# Side-chain replacements in a minibinder for a PadR-like regulator

The target is a PadR-like family transcriptional regulator from Exiguobacterium, or possibly one domain of it.

Target sequence: MSRDTLVLTESTYYILLCLTTPKHGYAMMQQIEQLTNGRVTIGPGTMYGVLKNLIEKRWIEVEETIGRQKIYALTEEGHHVCLQEKQRLEEVLHHAKQLLEEGYR

The binder has 64 residues and three helices, and starts as: SIVAELEALLAEMESKAPGYSPEAKEAFAMLKKHFQELKDQDSPGAQLLKEILVEASAEFLAMQ

Predicted complex (target, then binder):
Amino acid sequence: MSRDTLVLTESTYYILLCLTTPKHGYAMMQQIEQLTNGRVTIGPGTMYGVLKNLIEKRWIEVEETIGRQKIYALTEEGHHVCLQEKQRLEEVLHHAKQLLEEGYR
Amino acid sequence: SIVAELEALLAEMESKAPGYSPEAKEAFAMLKKHFQELKDQDSPGAQLLKEILVEASAEFLAMQ
Repeated sequence: MSRDTLVLTESTYYILLCLTTPKHGYAMMQQIEQLTNGRVTIGPGTMYGVLKNLIEKRWIEVEETIGRQKIYALTEEGHHVCLQEKQRLEEVLHHAKQLLEEGYR
Repeated sequence: SIVAELEALLAEMESKAPGYSPEAKEAFAMLKKHFQELKDQDSPGAQLLKEILVEASAEFLAMQ
């Protein structure tokens, strides 16, 4: 896994962050809408696509199945990925503050 | 079977699709695409993904 080239889509990162607490798909969709005040909405089709990819990468797993409902959770690698992305975003924000403040009053 | 369950869910969506918003039609198209990718796969990993697709499809219908 390349640490320096890892870039996540916004939807993927929000889904990973939601799974710091194990939960099912509907709960993730609700939490993301609430956190972003509706700016980011993730429907079931997109949710499935992201979950499929994250399972294939072994960043998340199904922790429990209750009837038809799946409870997802981060793996140890998934947690590490979240921390790496946080660091990347902090660096990008740092550079944006420098350049915007220097380029504007 | 899980495939038959997915087919039933997608058929229900198809019957309701004329009334879907553009966003819902796009989500429906994505769910259909995922089913086509999975329907002929039999590995344990594919079966898990089919179960997840059932959940997503049922959630989509409940939201409509």

The target's site runs from Gly43 along a helical face spanning Pro44 to Glu56, with Tyr26 and Met29 nearby. Strand residues Val62, Gln69, Lys70 and Tyr72 and loop residue Arg68 complete it.

Nothing here is measured; every structure and outcome is a prediction. Each candidate makes one replacement in the baseline, the best design so far, and is compared with it.

## 1. Phenylalanine in place of Ile52

Ile52, on the binder's third helix, rests against target Tyr48 and Tyr72. After the replacement, the binder is predicted to bind more loosely. The candidate has no reliable placement on the target, perhaps because a rigid ring is too bulky for the space beside the tyrosines. Ile52 stays.

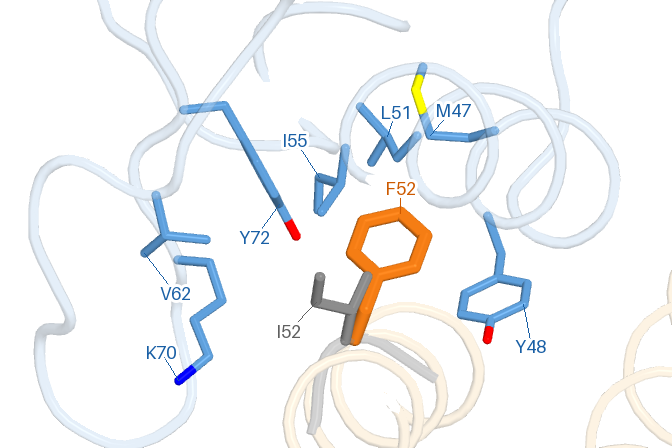
Phenylalanine (orange) in place of Ile52 (gray), overlaid on the baseline pose, with target residues including Tyr48 and Tyr72 in blue. Throughout, dashed lines are the polar contacts of just the one model drawn; a bond that most other predictions lack is treated as absent in the text.

## 2. Tyrosine in place of Val54

Binder Val54, also on the third helix, touches target Arg68. With tyrosine in place, predicted binding stays about level. The ring meets the same arginine, while binder Met30 loses contact with target Gly45 and Thr46. The extra bulk finds no new partner, which may explain the lack of gain, and valine is kept.

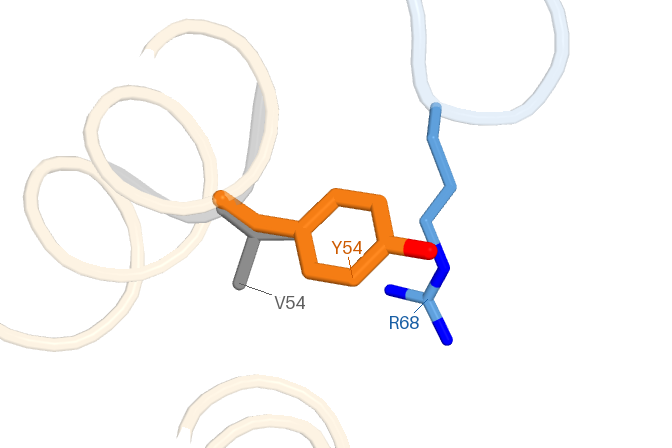
Tyrosine in place of Val54, beside target Arg68.

## 3. Arginine in place of Phe60

Phe60, late in the binder's third helix, lies against target Pro44. Under this replacement, computed affinity goes down. No dependable bound arrangement emerges. Aromatic rings sit well against proline, and a flexible, charged side chain is probably a poor substitute. Phe60 remains.

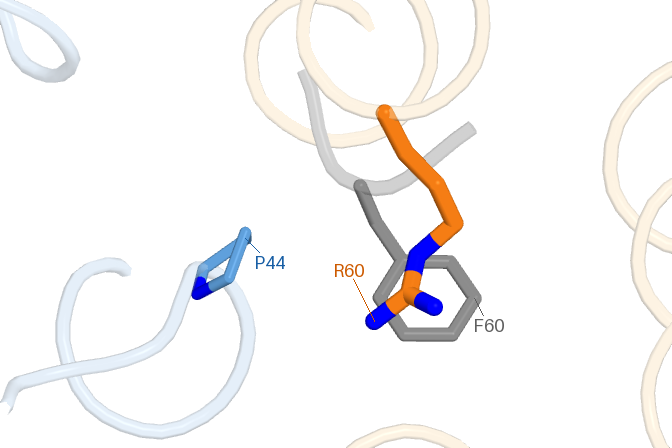
Arginine in place of Phe60, overlaid on the baseline pose near target Pro44.

## 4. Arginine in place of Glu59

The binder's neighbouring Glu59 touches target Tyr26 and hydrogen-bonds to its backbone. After the change to arginine, the binder is expected to hold more loosely. Its position on the target is uncertain, but a long side chain with a positive tip may be a poor match for this patch. The baseline is unchanged.

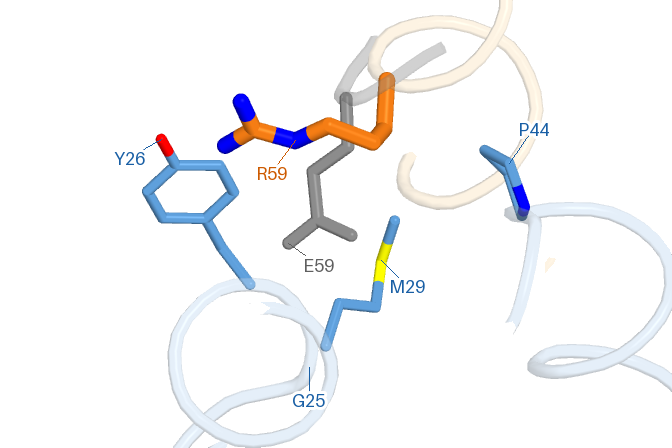
Arginine in place of Glu59, with target Tyr26, Met29 and Pro44.

## 5. Glycine in place of Ala56

Ala56, within the binder's third helix, only grazes target Pro44 and Tyr48. With glycine in place, modelled binding falls. The complex cannot be predicted with confidence. Glycine removes a methyl group and frees the backbone, so it may destabilize the helix that carries most of the interface. Alanine stays.

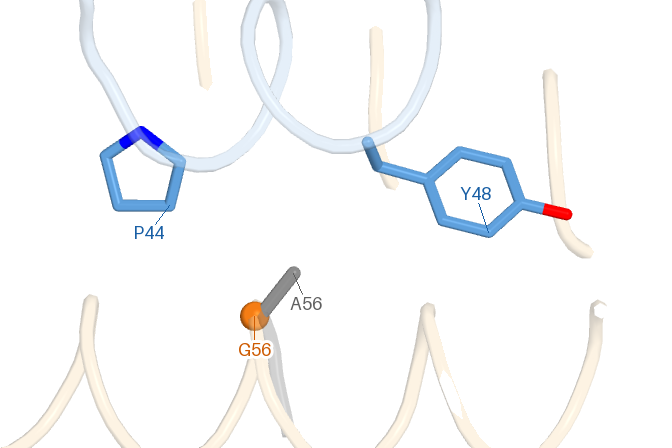
Glycine in place of Ala56, overlaid on the baseline pose by target Pro44 and Tyr48.

## 6. Valine in place of Leu38

Leu38, on the binder's second helix, makes marginal contact with target Tyr48. Under the change to valine, predicted affinity goes down. The candidate finds no convincing fit, and so small a contact hardly explains the loss. Valine is shorter and less suited to helices, so the binder's own packing may suffer. Leucine is retained.

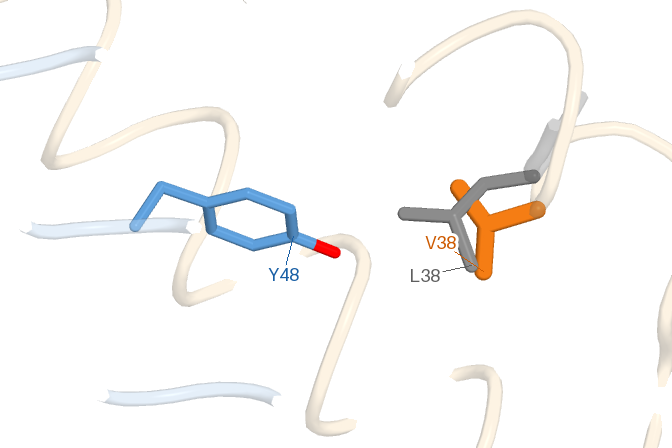
Valine in place of Leu38, near target Tyr48.

## 7. Arginine in place of Glu51

Glu51, on the binder's third helix, lies along target Lys70 and forms a salt bridge with it. After this charge reversal, the binder is predicted to bind less tightly. No trustworthy complex results, plausibly because an attractive pair becomes two repelling positive charges. The starting design remains the baseline.

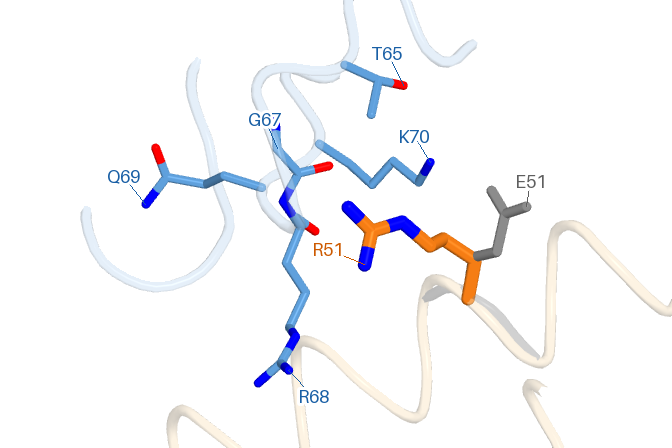
Arginine in place of Glu51, overlaid on the baseline pose with target Arg68, Gln69 and Lys70.

## 8. Glutamine in place of Gly45

The binder's Gly45, early in its third helix, has no consistent contact with the target. With glutamine in place, predicted binding rises sharply. The new side chain only brushes target Ile55 and Glu56, too little to explain so large a gain. Glutamine favors helices more than glycine does and may steady this one. The candidate becomes the baseline.

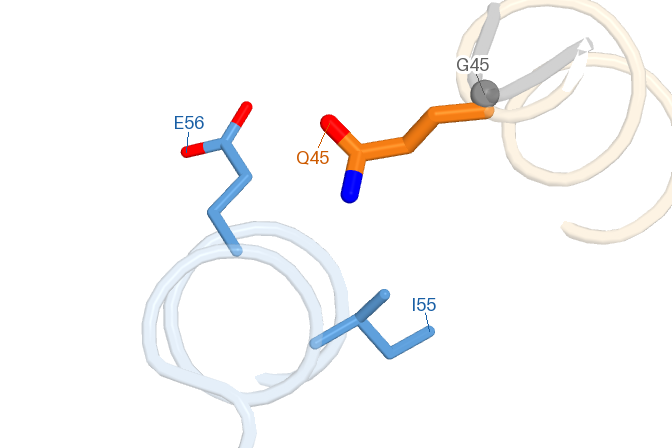
Glutamine in place of binder Gly45, near target Ile55 and Glu56.

## 9. Alanine in place of Glu59

In the new baseline, binder Glu59 still touches target Tyr26, though without the backbone hydrogen bond. Under the change to alanine, computed affinity drops. Ala59 contacts target Pro44 instead, and is probably too short to cover the tyrosine. The replacement is set aside.

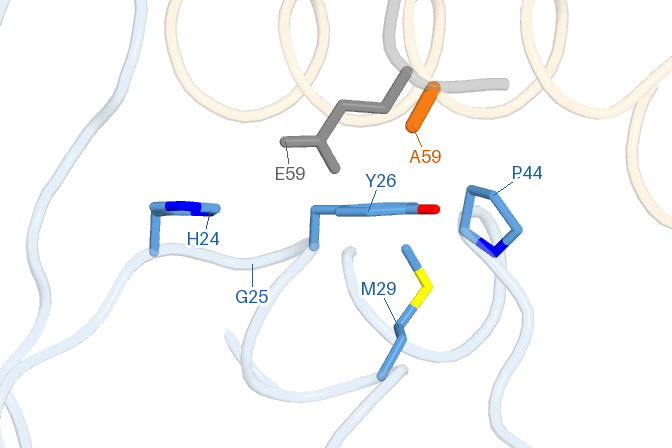
Alanine in place of Glu59, with target Tyr26, Met29 and Pro44.

## 10. Methionine in place of Glu59

This candidate again starts from binder Glu59 resting on target Tyr26. After the change to methionine, the binder is predicted to bind tighter. Met59 keeps that contact and adds target Met29 and Pro44. Taken with arginine and alanine, this suggests that the patch prefers a side chain both long and nonpolar. Met59 joins Gln45 in the baseline.

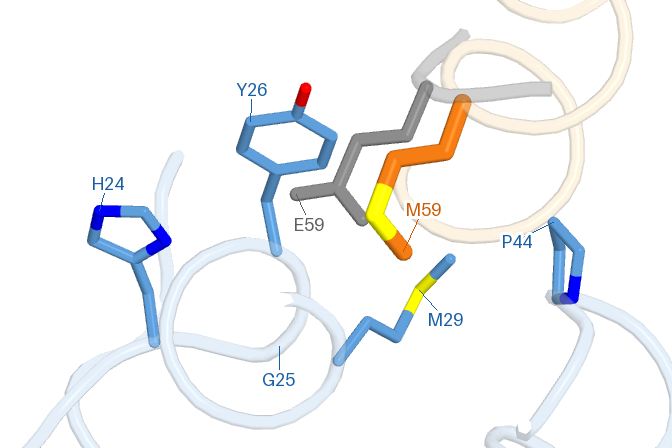
Methionine in place of Glu59, with target Tyr26, Met29 and Pro44.

## 11. Tyrosine in place of Ile52

Binder Ile52 still sits against target Tyr48 and Tyr72. With tyrosine in place, modelled binding falls steeply. As with phenylalanine, the bound arrangement is unreliable. Both results point to a space too tight for an aromatic ring, and burying a hydroxyl could add to the cost. Isoleucine is kept.

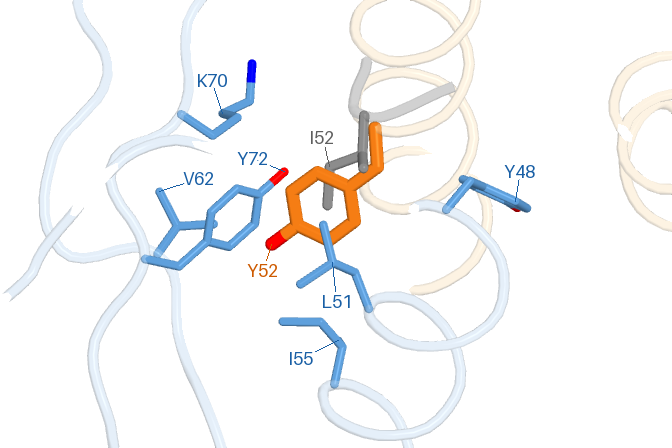
Tyrosine in place of Ile52, among target Tyr48, Leu51, Val62 and Tyr72.

## 12. Aspartate in place of Ala27

Ala27, on the binder's second helix, has no lasting partner on the target. Under this replacement, predicted affinity goes up. Asp27 nestles against target Gly43 and Pro44 and hydrogen-bonds to the backbone of target Gly45 and Thr46. A helix's first turn has free backbone NH groups and a partial positive charge, so the carboxylate probably caps this target helix. Asp27 is carried forward.

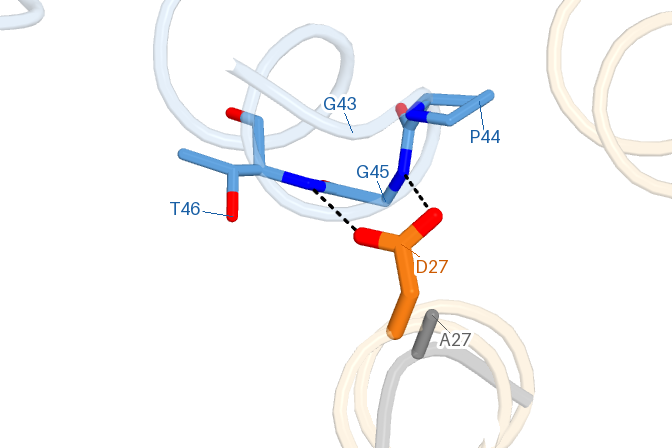
Aspartate in place of Ala27, with target Gly43, Pro44, Gly45 and Thr46.

## 13. Glutamine in place of Glu5

Glu5, on the binder's first helix, forms a salt bridge with target Arg68. After the replacement, the binder is expected to bind much as before. Gln5 makes no stable target contact, while binder Leu48 and Ile52 gain contact with target Lys70. The bridge may be worth little, or the added packing may offset its loss. Glu5 stays.

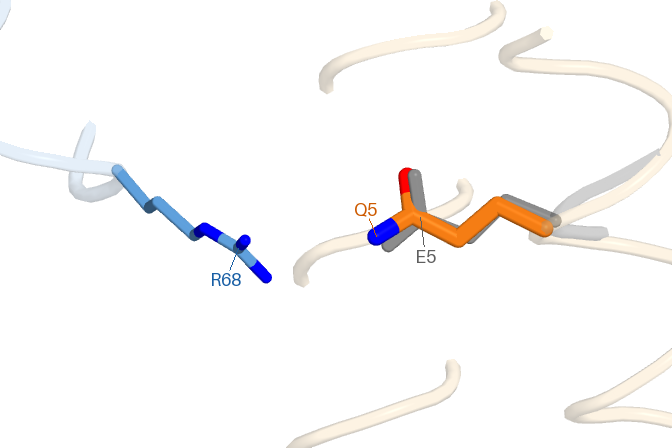
Glutamine in place of Glu5, with target Arg68.

## 14. Glutamine in place of Leu49

Leu49, on the binder's third helix, leans on target Lys52. With glutamine in place, computed binding falls. Gln49 keeps that contact and adds hydrogen bonds to target Tyr48. Binder Val54 and Met59 pick up target Arg68 and Gly25 respectively, but binder Glu55 loses its bond to the target's Lys70 backbone. The new bonds may not repay the cost of stripping water from an amide. Leucine remains.

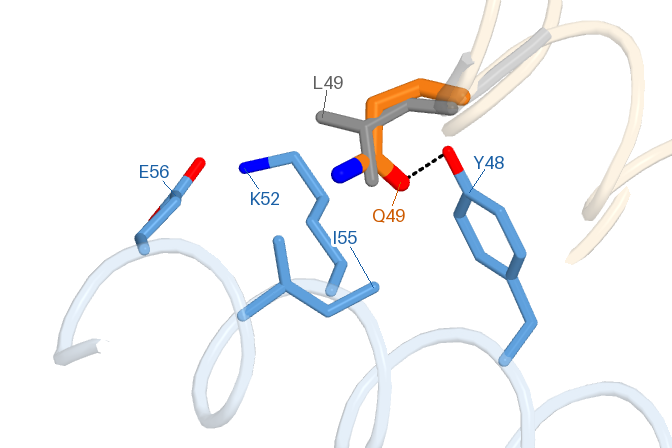
Glutamine in place of Leu49, near target Tyr48, Lys52 and Ile55.

## 15. Serine in place of Met30

Met30, on the binder's second helix, covers target Gly45 and Thr46. Under the change to serine, predicted affinity holds roughly steady. Ser30 touches only the glycine, suggesting that methionine's extra reach matters little, at least with binder Asp27 engaging the same turn. The baseline keeps Met30.

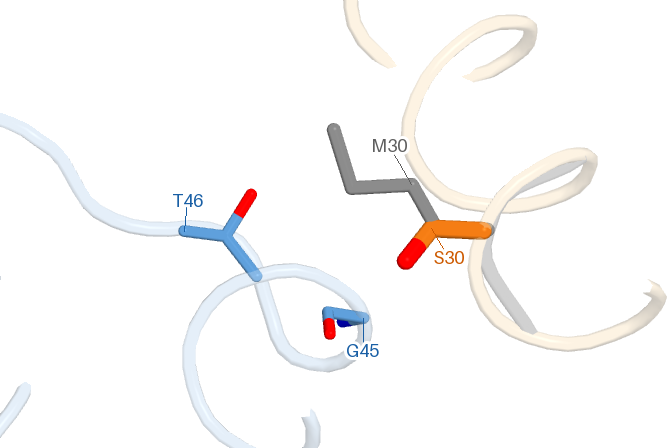
Serine in place of Met30, beside target Gly45 and Thr46.

## 16. Tryptophan in place of His34

His34, on the binder's second helix, meets target Tyr48. After the replacement, the binder is predicted to bind more weakly. Trp34 touches target Tyr48, Gly49 and Lys52 and hydrogen-bonds to the target's Gly45 backbone. The backbone of binder Leu49 gains a bond to target Tyr48, while binder Ala56 loses the packing it now has against target Pro44. The added contacts do not explain the decline, though the large ring may shift how the binder sits. His34 is retained.

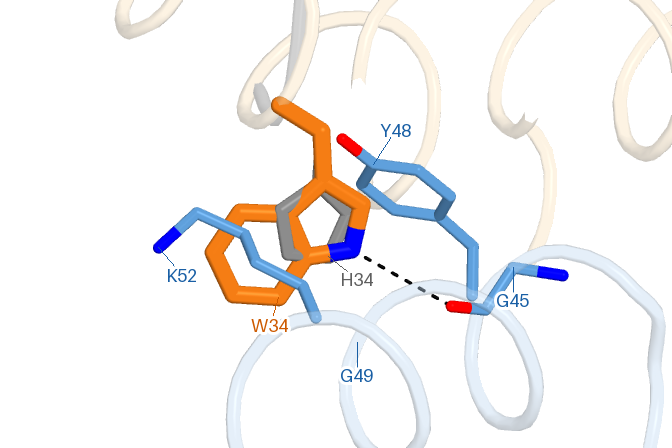
Tryptophan in place of His34, with target Gly45, Tyr48, Gly49 and Lys52.

## 17. Proline in place of Leu48

Leu48, on the binder's third helix, contacts target Val62. With proline in place, modelled binding falls. Pro48 loses the valine and only skims target Lys70, which binder Ile52 now touches. Lost nonpolar contact and proline's tendency to disrupt helices could both contribute. Leucine stays.

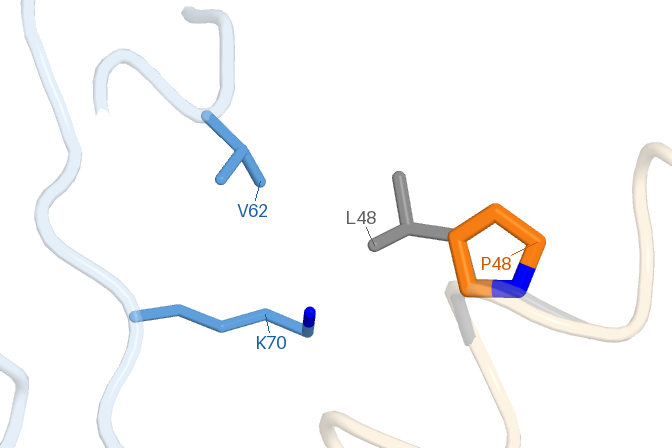
Proline in place of Leu48, near target Val62 and Lys70.

## 18. Aspartate in place of Glu55

Glu55, midway along the binder's third helix, touches target Gln69 and hydrogen-bonds to the backbone of target Lys70. Under this shortening, computed affinity holds about steady. Asp55 loses the bond and comes only lightly against target Arg68, Gln69 and Lys70, so that bond appears dispensable here. Glu55 is kept.

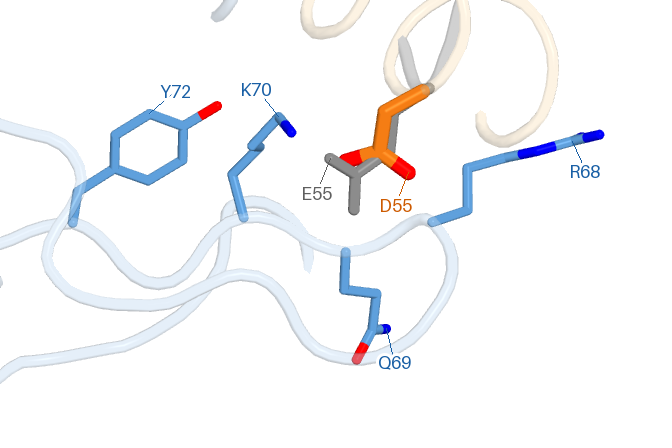
Aspartate in place of Glu55, with target Arg68, Gln69, Lys70 and Tyr72.

## The resulting design and the target's preferences

The best design overall is candidate 12, which has glutamine in place of Gly45, methionine in place of Glu59 and aspartate in place of Ala27. Its predicted binding is far better than the starting design's, and its interface is modelled with confidence.

Final sequence: SIVAELEALLAEMESKAPGYSPEAKEDFAMLKKHFQELKDQDSPQAQLLKEILVEASAMFLAMQ

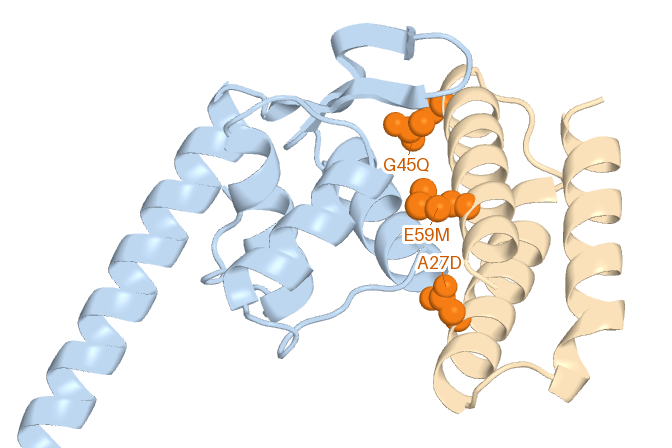
The final complex, with the target pale blue, the binder pale orange and side chains that differ from the start as orange spheres.

The predictions favor a largely nonpolar face on the binder's third helix: leucines at 48 and 49 against target Val62 and Lys52, a compact branched residue at 52 against target Tyr48 and Tyr72, a long nonpolar one at 59 across target Tyr26, Met29 and Pro44, and an aromatic ring at 60 on that proline. They favor acidic side chains at binder position 51, opposite target Lys70, and at 27, where the target helix begins. Binder Leu38, Gln45 and Ala56 also matter, probably in part by supporting the fold, whereas positions 5, 30, 54 and 55 each tolerate the one alternative tried.

In the binder, the predictions argue against aromatic rings at 52, tryptophan at 34, arginine at 51, 59 or 60, glutamine at 49, shorter side chains at 38 or 59, and glycine or proline in the third helix. Extra contacts alone are a poor guide, since Gln49 and Trp34 both add them while lowering predicted affinity.